How can a small helical protein grip a surface that mixes positive charge with greasy patches? Lysines and arginines invite acidic partners, while methionines and an aromatic ring offer nonpolar packing, and a binder has to fit both at once. That is the problem posed by this largely strand-built site on the large ribosomal subunit protein uL22.

Target sequence: MEAKTAQAVAKYVRTSPRKVRQVIDLIRGKSVADAFAILKFTPVKSAADVAKVLKSAVANAEHNYEMNTADLYVQTCFVDQGPSMKRISPRAQGRADVIKKRMSHITVIVAEKPAKPAAAKKDPKAAAAKADANAGTKEG

Starting binder, a 75-residue minibinder: GNPYEEESEEDVDNMADFGVDEVREFLEEGDLSEKEFEAFMEMFFKQMPGFDEKFKRKVYRRVYKAWKELKKERQ

Predicted starting complex, target first:
């Protein structure tokens, strides 16, 4: 049985590959939930661009393979250099205004997590059993 | 492999945003006449030979609309 993946690509994103890479490196290998949280608390434009691509990859996973978001992680993500655009002034001013603007193509691939036991850390029954003796008052 | 040939509305938005930012920067340097705008758009699309005319028209319309609005904001 092969692991299913879903991907999304955003093309012509108006951010340099280096700026995007800094954000993408933060989410590689993370669960989708953790990745979105990381992107939410990263206050740069590149994070918003990456979050949109991640959202699209998750939507593709849900629509095409009926995967559950809770089971997804960022398996692979990378940025490719898109076209380098020269800014050529439309004014006939006689100066050589060669400013290169870089674009990025962002790819995010999500996959189902490897078969791992469910995390028992969020088991309310276990917490309730532990809290039997703790009638703790947290009232300050 | 992702087949990259189908341009989405998001792709149009991204490319148009690039064009709008360029126009905004030009307007910071001074007014941008219609002839100058058309020259910019022509050179802009020359750098993108792989796009079909429908895609280019969508991008053009969005950048044109933004240019007109940005000119009004500048007085």
């Amino acid at each position: 049985m092969e692991a299913k993946t879903a991907q999304a690509v955003a093309k012509y994103v108006r951010t340099s590959p280096r700026k995007v890479r800094q954000v993408i490196d933060l989410i590689r290998g993370k669960s989708v939930a953790d990745a979105f949280a990381i992107l939410k608390f990263t206050p740069v434009k590149s994070a918003a661009d990456v979050a949109k691509v991640l959202k699209s990859a998750v939507a593709n996973a849900e629509h095409n393979y009926e995967m559950n978001t809770a089971d997804l992680y960022v398996q692979t993500c990378f940025v490719d250099q898109g076209p380098s655009m020269k800014r050529i002034s439309p004014r006939a001013q006689g100066r050589a205004d060669v400013i290169k603007k870089r674009m990025s193509h962002i790819t995010v691939i999500v996959a189902e997590k490897p078969a791992k036991p469910a995390a028992a850390k969020k088991d309310p029954k276990a917490a309730a059993a532990k809290a039997d003796a703790n009638a703790g008052t947290k009232e300050g | 492999g992702n087949p990259y040939e189908e341009e989405s509305e998001e792709d149009v938005d991204n490319m148009a945003d690039f064009g709008v930012d360029e126009v905004r920067e030009f307007l910071e340097e001074g007014d941008l006449s219609e002839k100058e705008f058309e020259a910019f758009m022509e050179m802009f699309f020359k750098q993108m030979p792989g796009f079909d005319e429908k895609f280019k028209r969508k991008v053009y319309r969005r950048v044109y609309k933004a240019w007109k609005e940005l000119k009004k904001e500048r007085q």

Every structure and binding outcome here is computed, and none is measured. Each design changes the best binder so far, called the parent, and is compared with it.

## Design 1

Is M15F+F26M enhancing, neutral or detrimental for affinity?

Prediction: Neutral. In the binder's first helix, F15 keeps methionine's contacts with target Y12 and M103 and adds M85. M26 retains target P90 but gives up R87, S89 and a backbone hydrogen bond to R91. Gain and loss may cancel, and the parent stays.

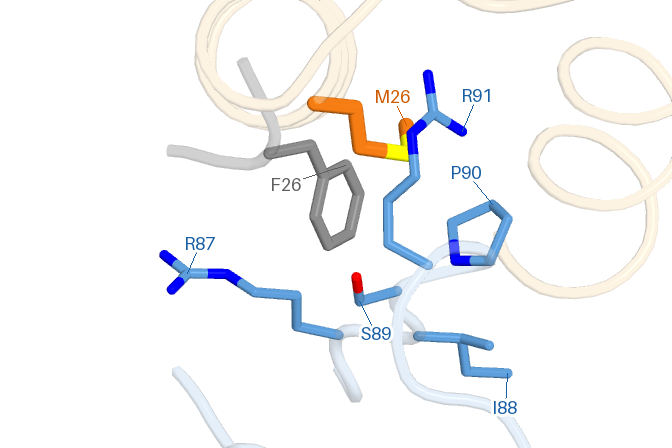
F26M near target R87, S89, P90 and R91, with the old side chain gray, the new one orange and target residues blue. The close-ups each come from a single predicted structure, whose polar contacts are dashed; some don't hold up in repeat predictions, and the text doesn't count them.

## Design 2

Does S8T+F26M+F40Y make the binder less effective at binding?

Prediction: No, more effective. The binder shifts its pose, and its backbone hydrogen bonds and E29 salt bridge to target R91 disappear. M26 rests against target R87, as does second-helix Y40, whose predecessor lay on P90. Loop position 8 makes no lasting contact either way. Enclosing the arginine may help, though no change is isolated. This becomes the parent.

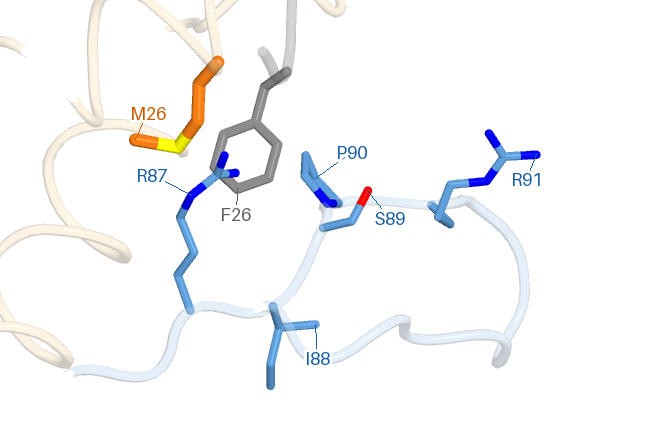
F26M beside the target stretch from R87 to R91.

## Design 3

Does F18K+M48P+F51Y retain less affinity than the parent?

Prediction: Yes, far less, and no reliable binding arrangement emerges. In the parent, first-helix F18 lies against target R14, M85, K101 and M103, while binder loop residues M48 and F51 touch M85 and Y12, respectively. Lysine among positive neighbors is a plausible culprit, but proline could also distort the loop.

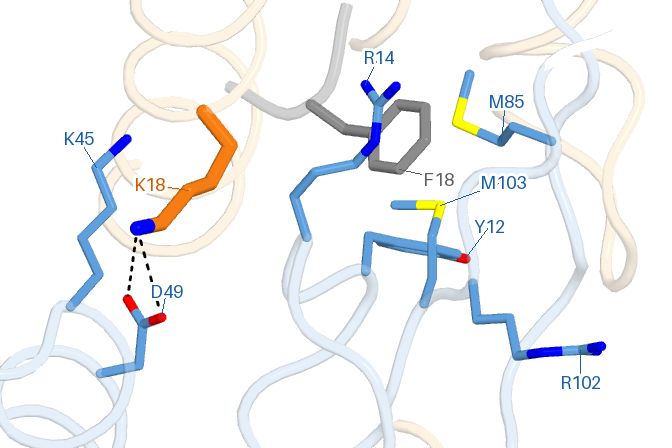
F18K with target Y12, R14, M85 and M103.

## Design 4

Does M15I bind more tightly than the parent?

Prediction: Yes, more tightly. I15 keeps target Y12 and lets go of M103. Binder M48 gains Y12 and E22 settles against target K101, although binder E7 loses its links to K11 and Y12. The compact, branched side chain may let its neighbors seat better. M15I is carried forward.

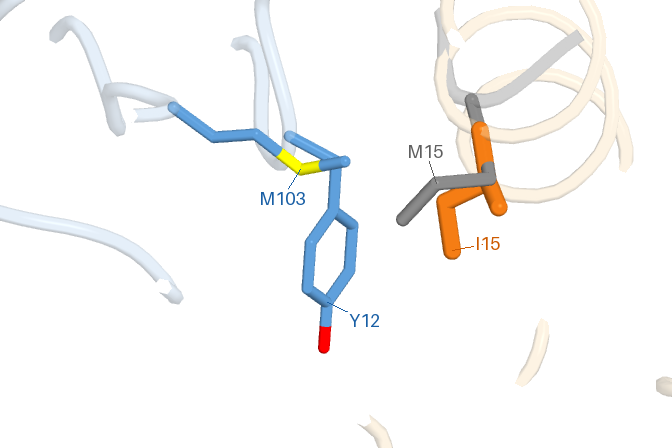
M15I with target Y12 and M103.

## Design 5

Does E7Y enhance affinity, weaken it or leave it alone?

Prediction: It stays about the same. Tyrosine in the binder's opening loop reaches target Y12, where glutamate has no stable partner. Binder M26 gains target P90, but losses, including the salt bridge from binder D21 to target R14, may offset this. The parent is kept.

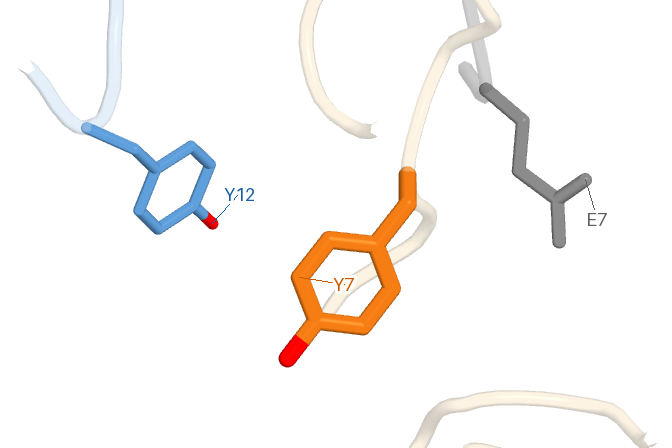
E7Y next to target Y12.

## Design 6

Is E5P+M48L a less effective binder than the parent?

Prediction: No, it is more effective. L48, in the loop after the second helix, keeps target M85 and M103 and trades Y12 for P83. P5 only grazes target K11, where glutamate had no lasting contact. Leucine may suit the nonpolar patch, or proline may steady the opening loop. Both changes are carried forward.

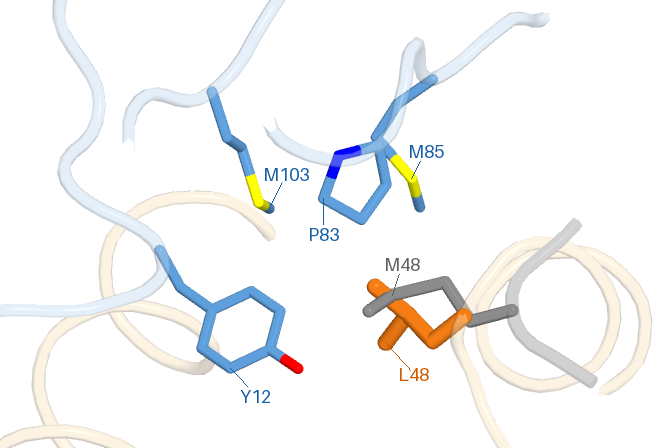
M48L among target Y12, P83, M85 and M103.

## Design 7

Does I15Y+D17V hold less affinity than the parent?

Prediction: Yes, much less. Y15 spreads from target Y12 onto M85 and M103, and V17 brushes R14, which aspartate did not engage. Binder D11 and E25 lose their salt bridges to target K11 and K101. Phenylalanine reached the same patch harmlessly in design 1, so bulk alone is an unconvincing explanation; the hydroxyl or the lost negative charge may matter.

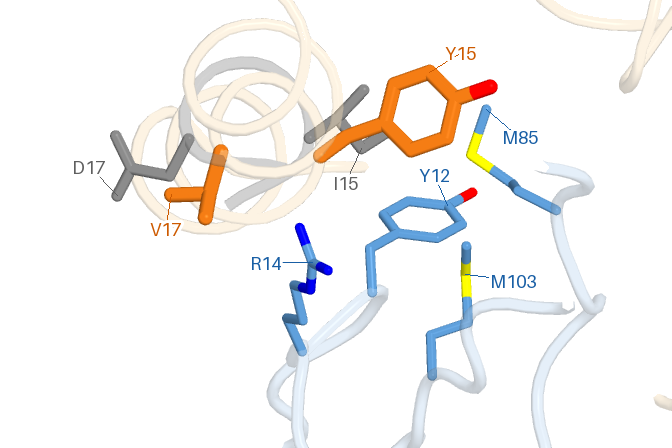
I15Y+D17V with target Y12, R14, M85 and M103.

## Design 8

Does E36Q+Q47E+A66V grip the target more tightly than the parent?

Prediction: No, far less tightly. Second-helix Q47 lies against target M85 and K86 and hydrogen-bonds to the K86 backbone, whereas E47 keeps only M85. Glutamate lacks the amide's hydrogen-bond donor, which may explain the loss. Binder positions 36 and 66 have no lasting target contact before or after, but could contribute indirectly.

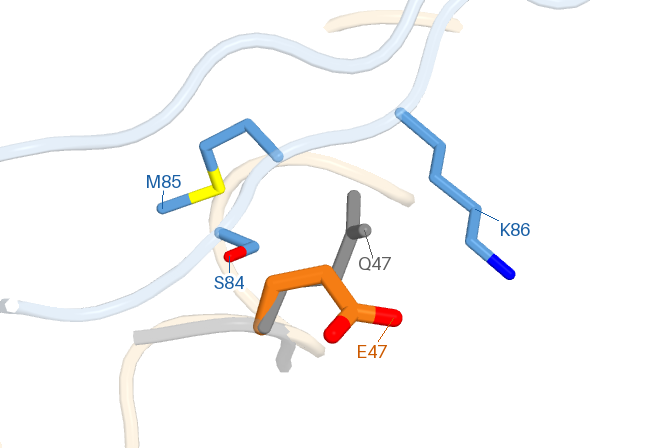
Q47E beside target S84, M85 and K86.

## Design 9

How would you class D17E+E22Q: enhancing, neutral or detrimental?

Prediction: Strongly detrimental. First-helix E22 forms salt bridges with target R87 and K101. Neutral Q22 cannot, and instead lies against R87 and I88, hydrogen-bonding to the I88 backbone. The pose shifts, binder E25 also loses K101, and E17 only skims target R14. Lost charge pairing is the likeliest cause.

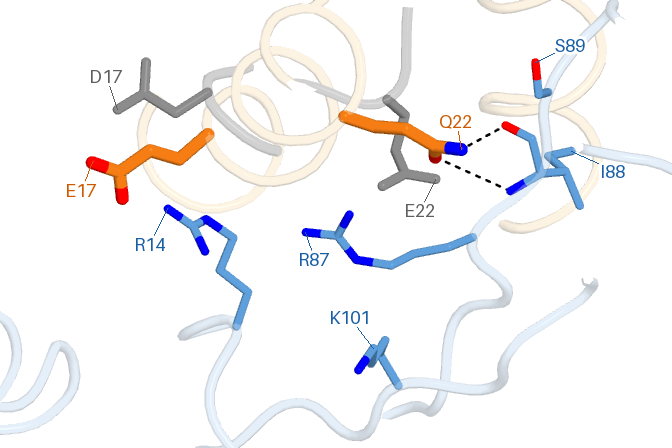
D17E+E22Q with target R14, R87, I88 and K101.

## Design 10

Does Q47G+F51L leave the binder less able to bind?

Prediction: Yes, much less able. Without a side chain, G47 loses the hydrogen bond to target K86 and scarcely meets P83 and M85. L51 gives up phenylalanine's contact with target Y12. Binder E7 and L48 pick up Y12, apparently without compensating.

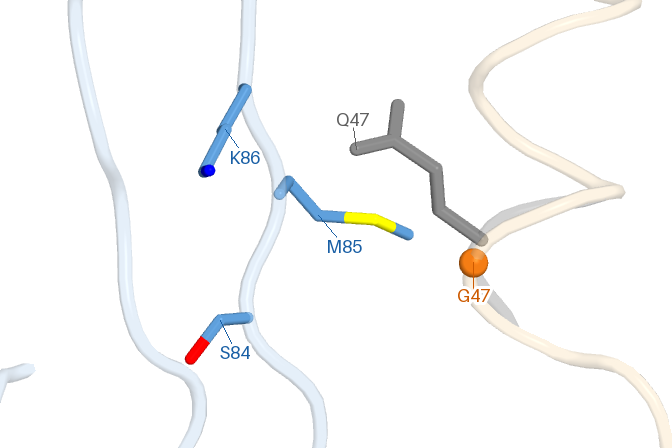
Q47G near target S84, M85 and K86.

## Design 11

Does F18Y+M26Y keep less affinity than the parent?

Prediction: Yes, far less. Y18 keeps target R14, M85 and M103 but loses K101. Y26 leaves R87, stays on P90 and hydrogen-bonds with I88 and R91. Binder E22 loses its salt bridges to target R87 and K101, and new links to R91 seem a poor exchange. Either tyrosine could be responsible.

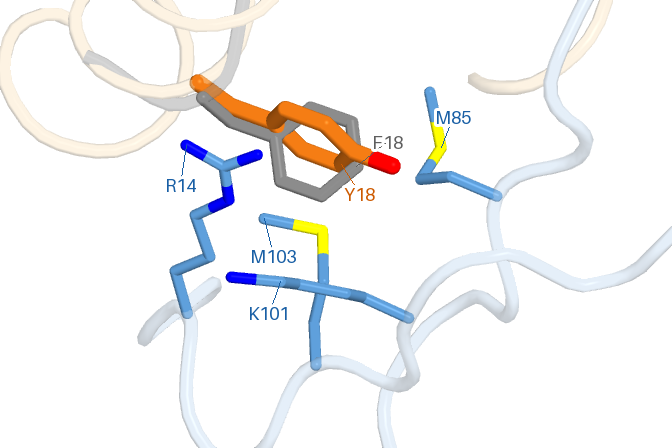
F18Y among target R14, M85, K101 and M103.

## Design 12

Is Y4H+Q47R a tighter binder than the parent?

Prediction: No, it is far weaker, with no dependable placement on the target. In the parent, binder loop residue Y4 rests on target K11, and Q47 bonds to the K86 backbone. A long, positive arginine beside that lysine may be repelled, though the histidine's share is unknown.

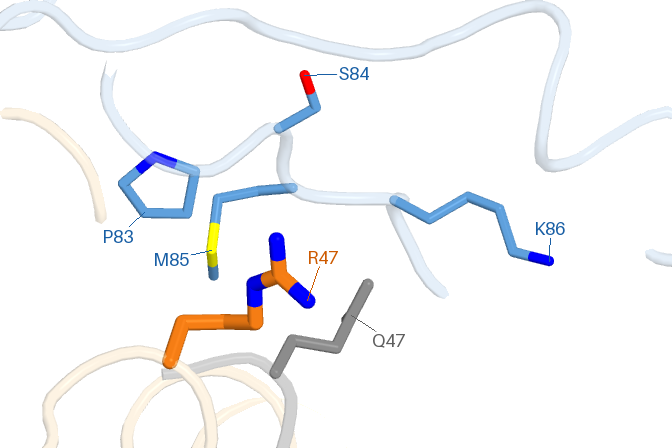
Q47R with target P83, S84, M85 and K86.

## Design 13

Does P49N help affinity, hurt it or make no difference?

Prediction: It hurts. Binder loop residue P49 only brushes target Y12 and P83, and asparagine makes no lasting contact. So small a loss explains little; proline's rigidity may instead hold the loop in a useful shape.

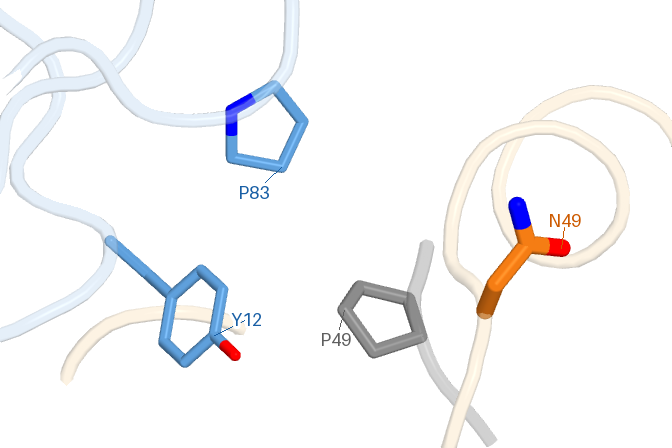
P49N near target Y12 and P83.

## Design 14

Does E7Y+L27F reduce the binder's effectiveness?

Prediction: No, it increases it. Y7 again gains target Y12, while first-helix position 27 has no stable target contact as either residue. Binder E22 now lies against target R14 rather than K101, and D21 loses its R14 salt bridge. E7Y alone was neutral in an earlier parent, so F27 may help through internal packing, but the contacts do not settle this. Both changes are carried forward.

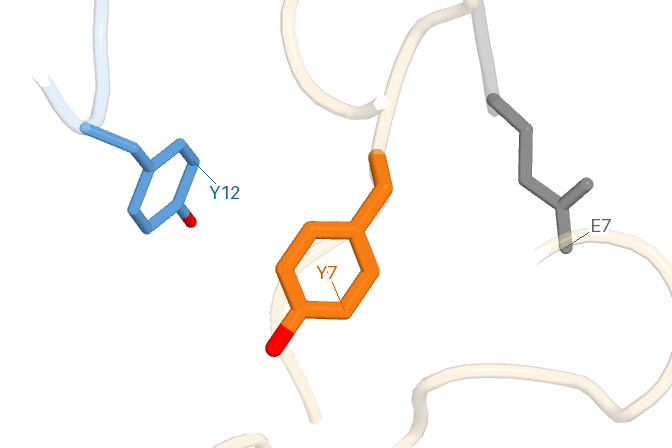
E7Y beside target Y12, with the old binder laid onto the new pose.

## Design 15

Does Q47E+K65R retain less affinity than the parent?

Prediction: Yes, less. As in design 8, E47 keeps target M85 but loses K86 and its backbone hydrogen bond. Third-helix position 65 makes no lasting target contact before or after. The same loss with different companion changes strengthens the case for glutamine.

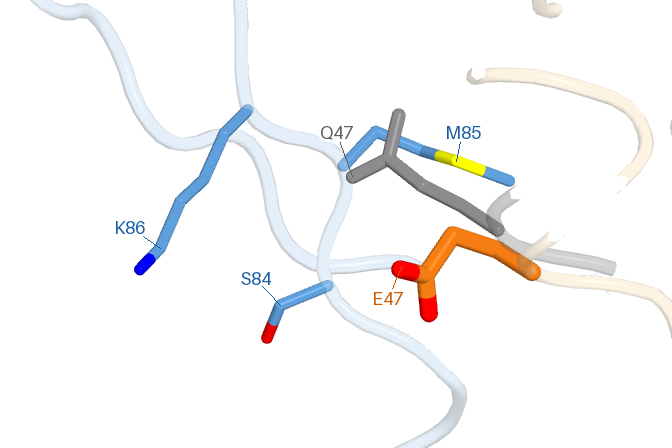
Q47E alongside target S84, M85 and K86.

## Design 16

Does P5L+E29D+L48V bind more tightly than the parent?

Prediction: No, less tightly. In the parent, first-helix E29 forms a salt bridge with target R87, hydrogen-bonds to S89, lies on P90 and bonds through its backbone to R91. D29 keeps the charge but none of these contacts, suggesting that reach matters. V48 also withdraws to a light touch on target M85, and L5 loses proline's faint contact with Y12.

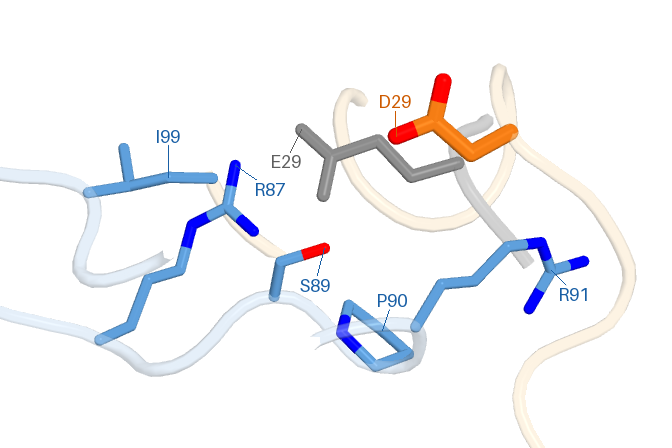
E29D with target R87, S89, P90 and R91.

## Design 17

Is the effect of D11W+E29M+F44Y on affinity enhancing, neutral or detrimental?

Prediction: Strongly detrimental. First-helix W11 still lies against target K11 and Y12 but cannot form aspartate's salt bridge to K11. M29 loses all of glutamate's contacts, while second-helix Y44 stays on target M85. Removing two acids from a positive interface probably costs the most, though the changes are not separated.

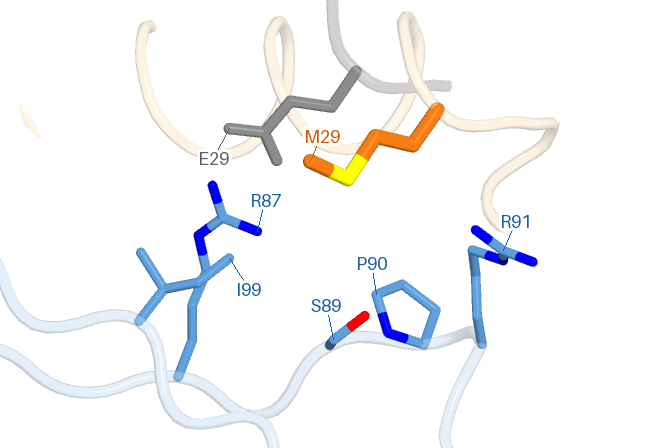
E29M near target R87, S89, P90 and R91.

## What this target wants

Design 14 is the best overall, with a confidently modelled interface and far better predicted binding than the start. It carries E5P+E7Y+S8T+M15I+F26M+L27F+F40Y+M48L.

Final binder: GNPYPEYTEEDVDNIADFGVDEVREMFEEGDLSEKEFEAYMEMFFKQLPGFDEKFKRKVYRRVYKAWKELKKERQ

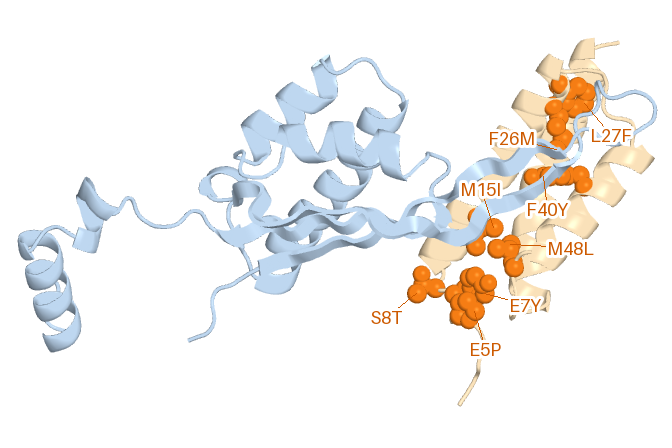
The final complex, with the target pale blue, the binder pale orange and side chains that differ from the start as orange spheres.

The predictions favor acids along the binder's first helix. D11 pairs with target K11, E22 and E25 with R14, R87 and K101, and E29 with R87, where glutamate's length appears useful.

They also favor nonpolar packing beside those charges: binder I15 on target Y12, F18 against R14, M85 and M103, and F44 and L48 on M85. Binder M26, Y40 and M43 surround target R87. Neutral amides supply hydrogen bonds to the target backbone, from binder N14 to K11 and from Q47 to K86, and proline is preferred to asparagine at binder position 49.

The models argue against removing interface acids, shortening E29, replacing Q47, or placing positive charge at binder position 18 or 47. Designs with tyrosine at 15, 18, 26 or 44 also fare poorly. These warnings come from combined changes, so each is an inference. Extra contacts alone are a poor guide, especially when they come at the expense of salt bridges.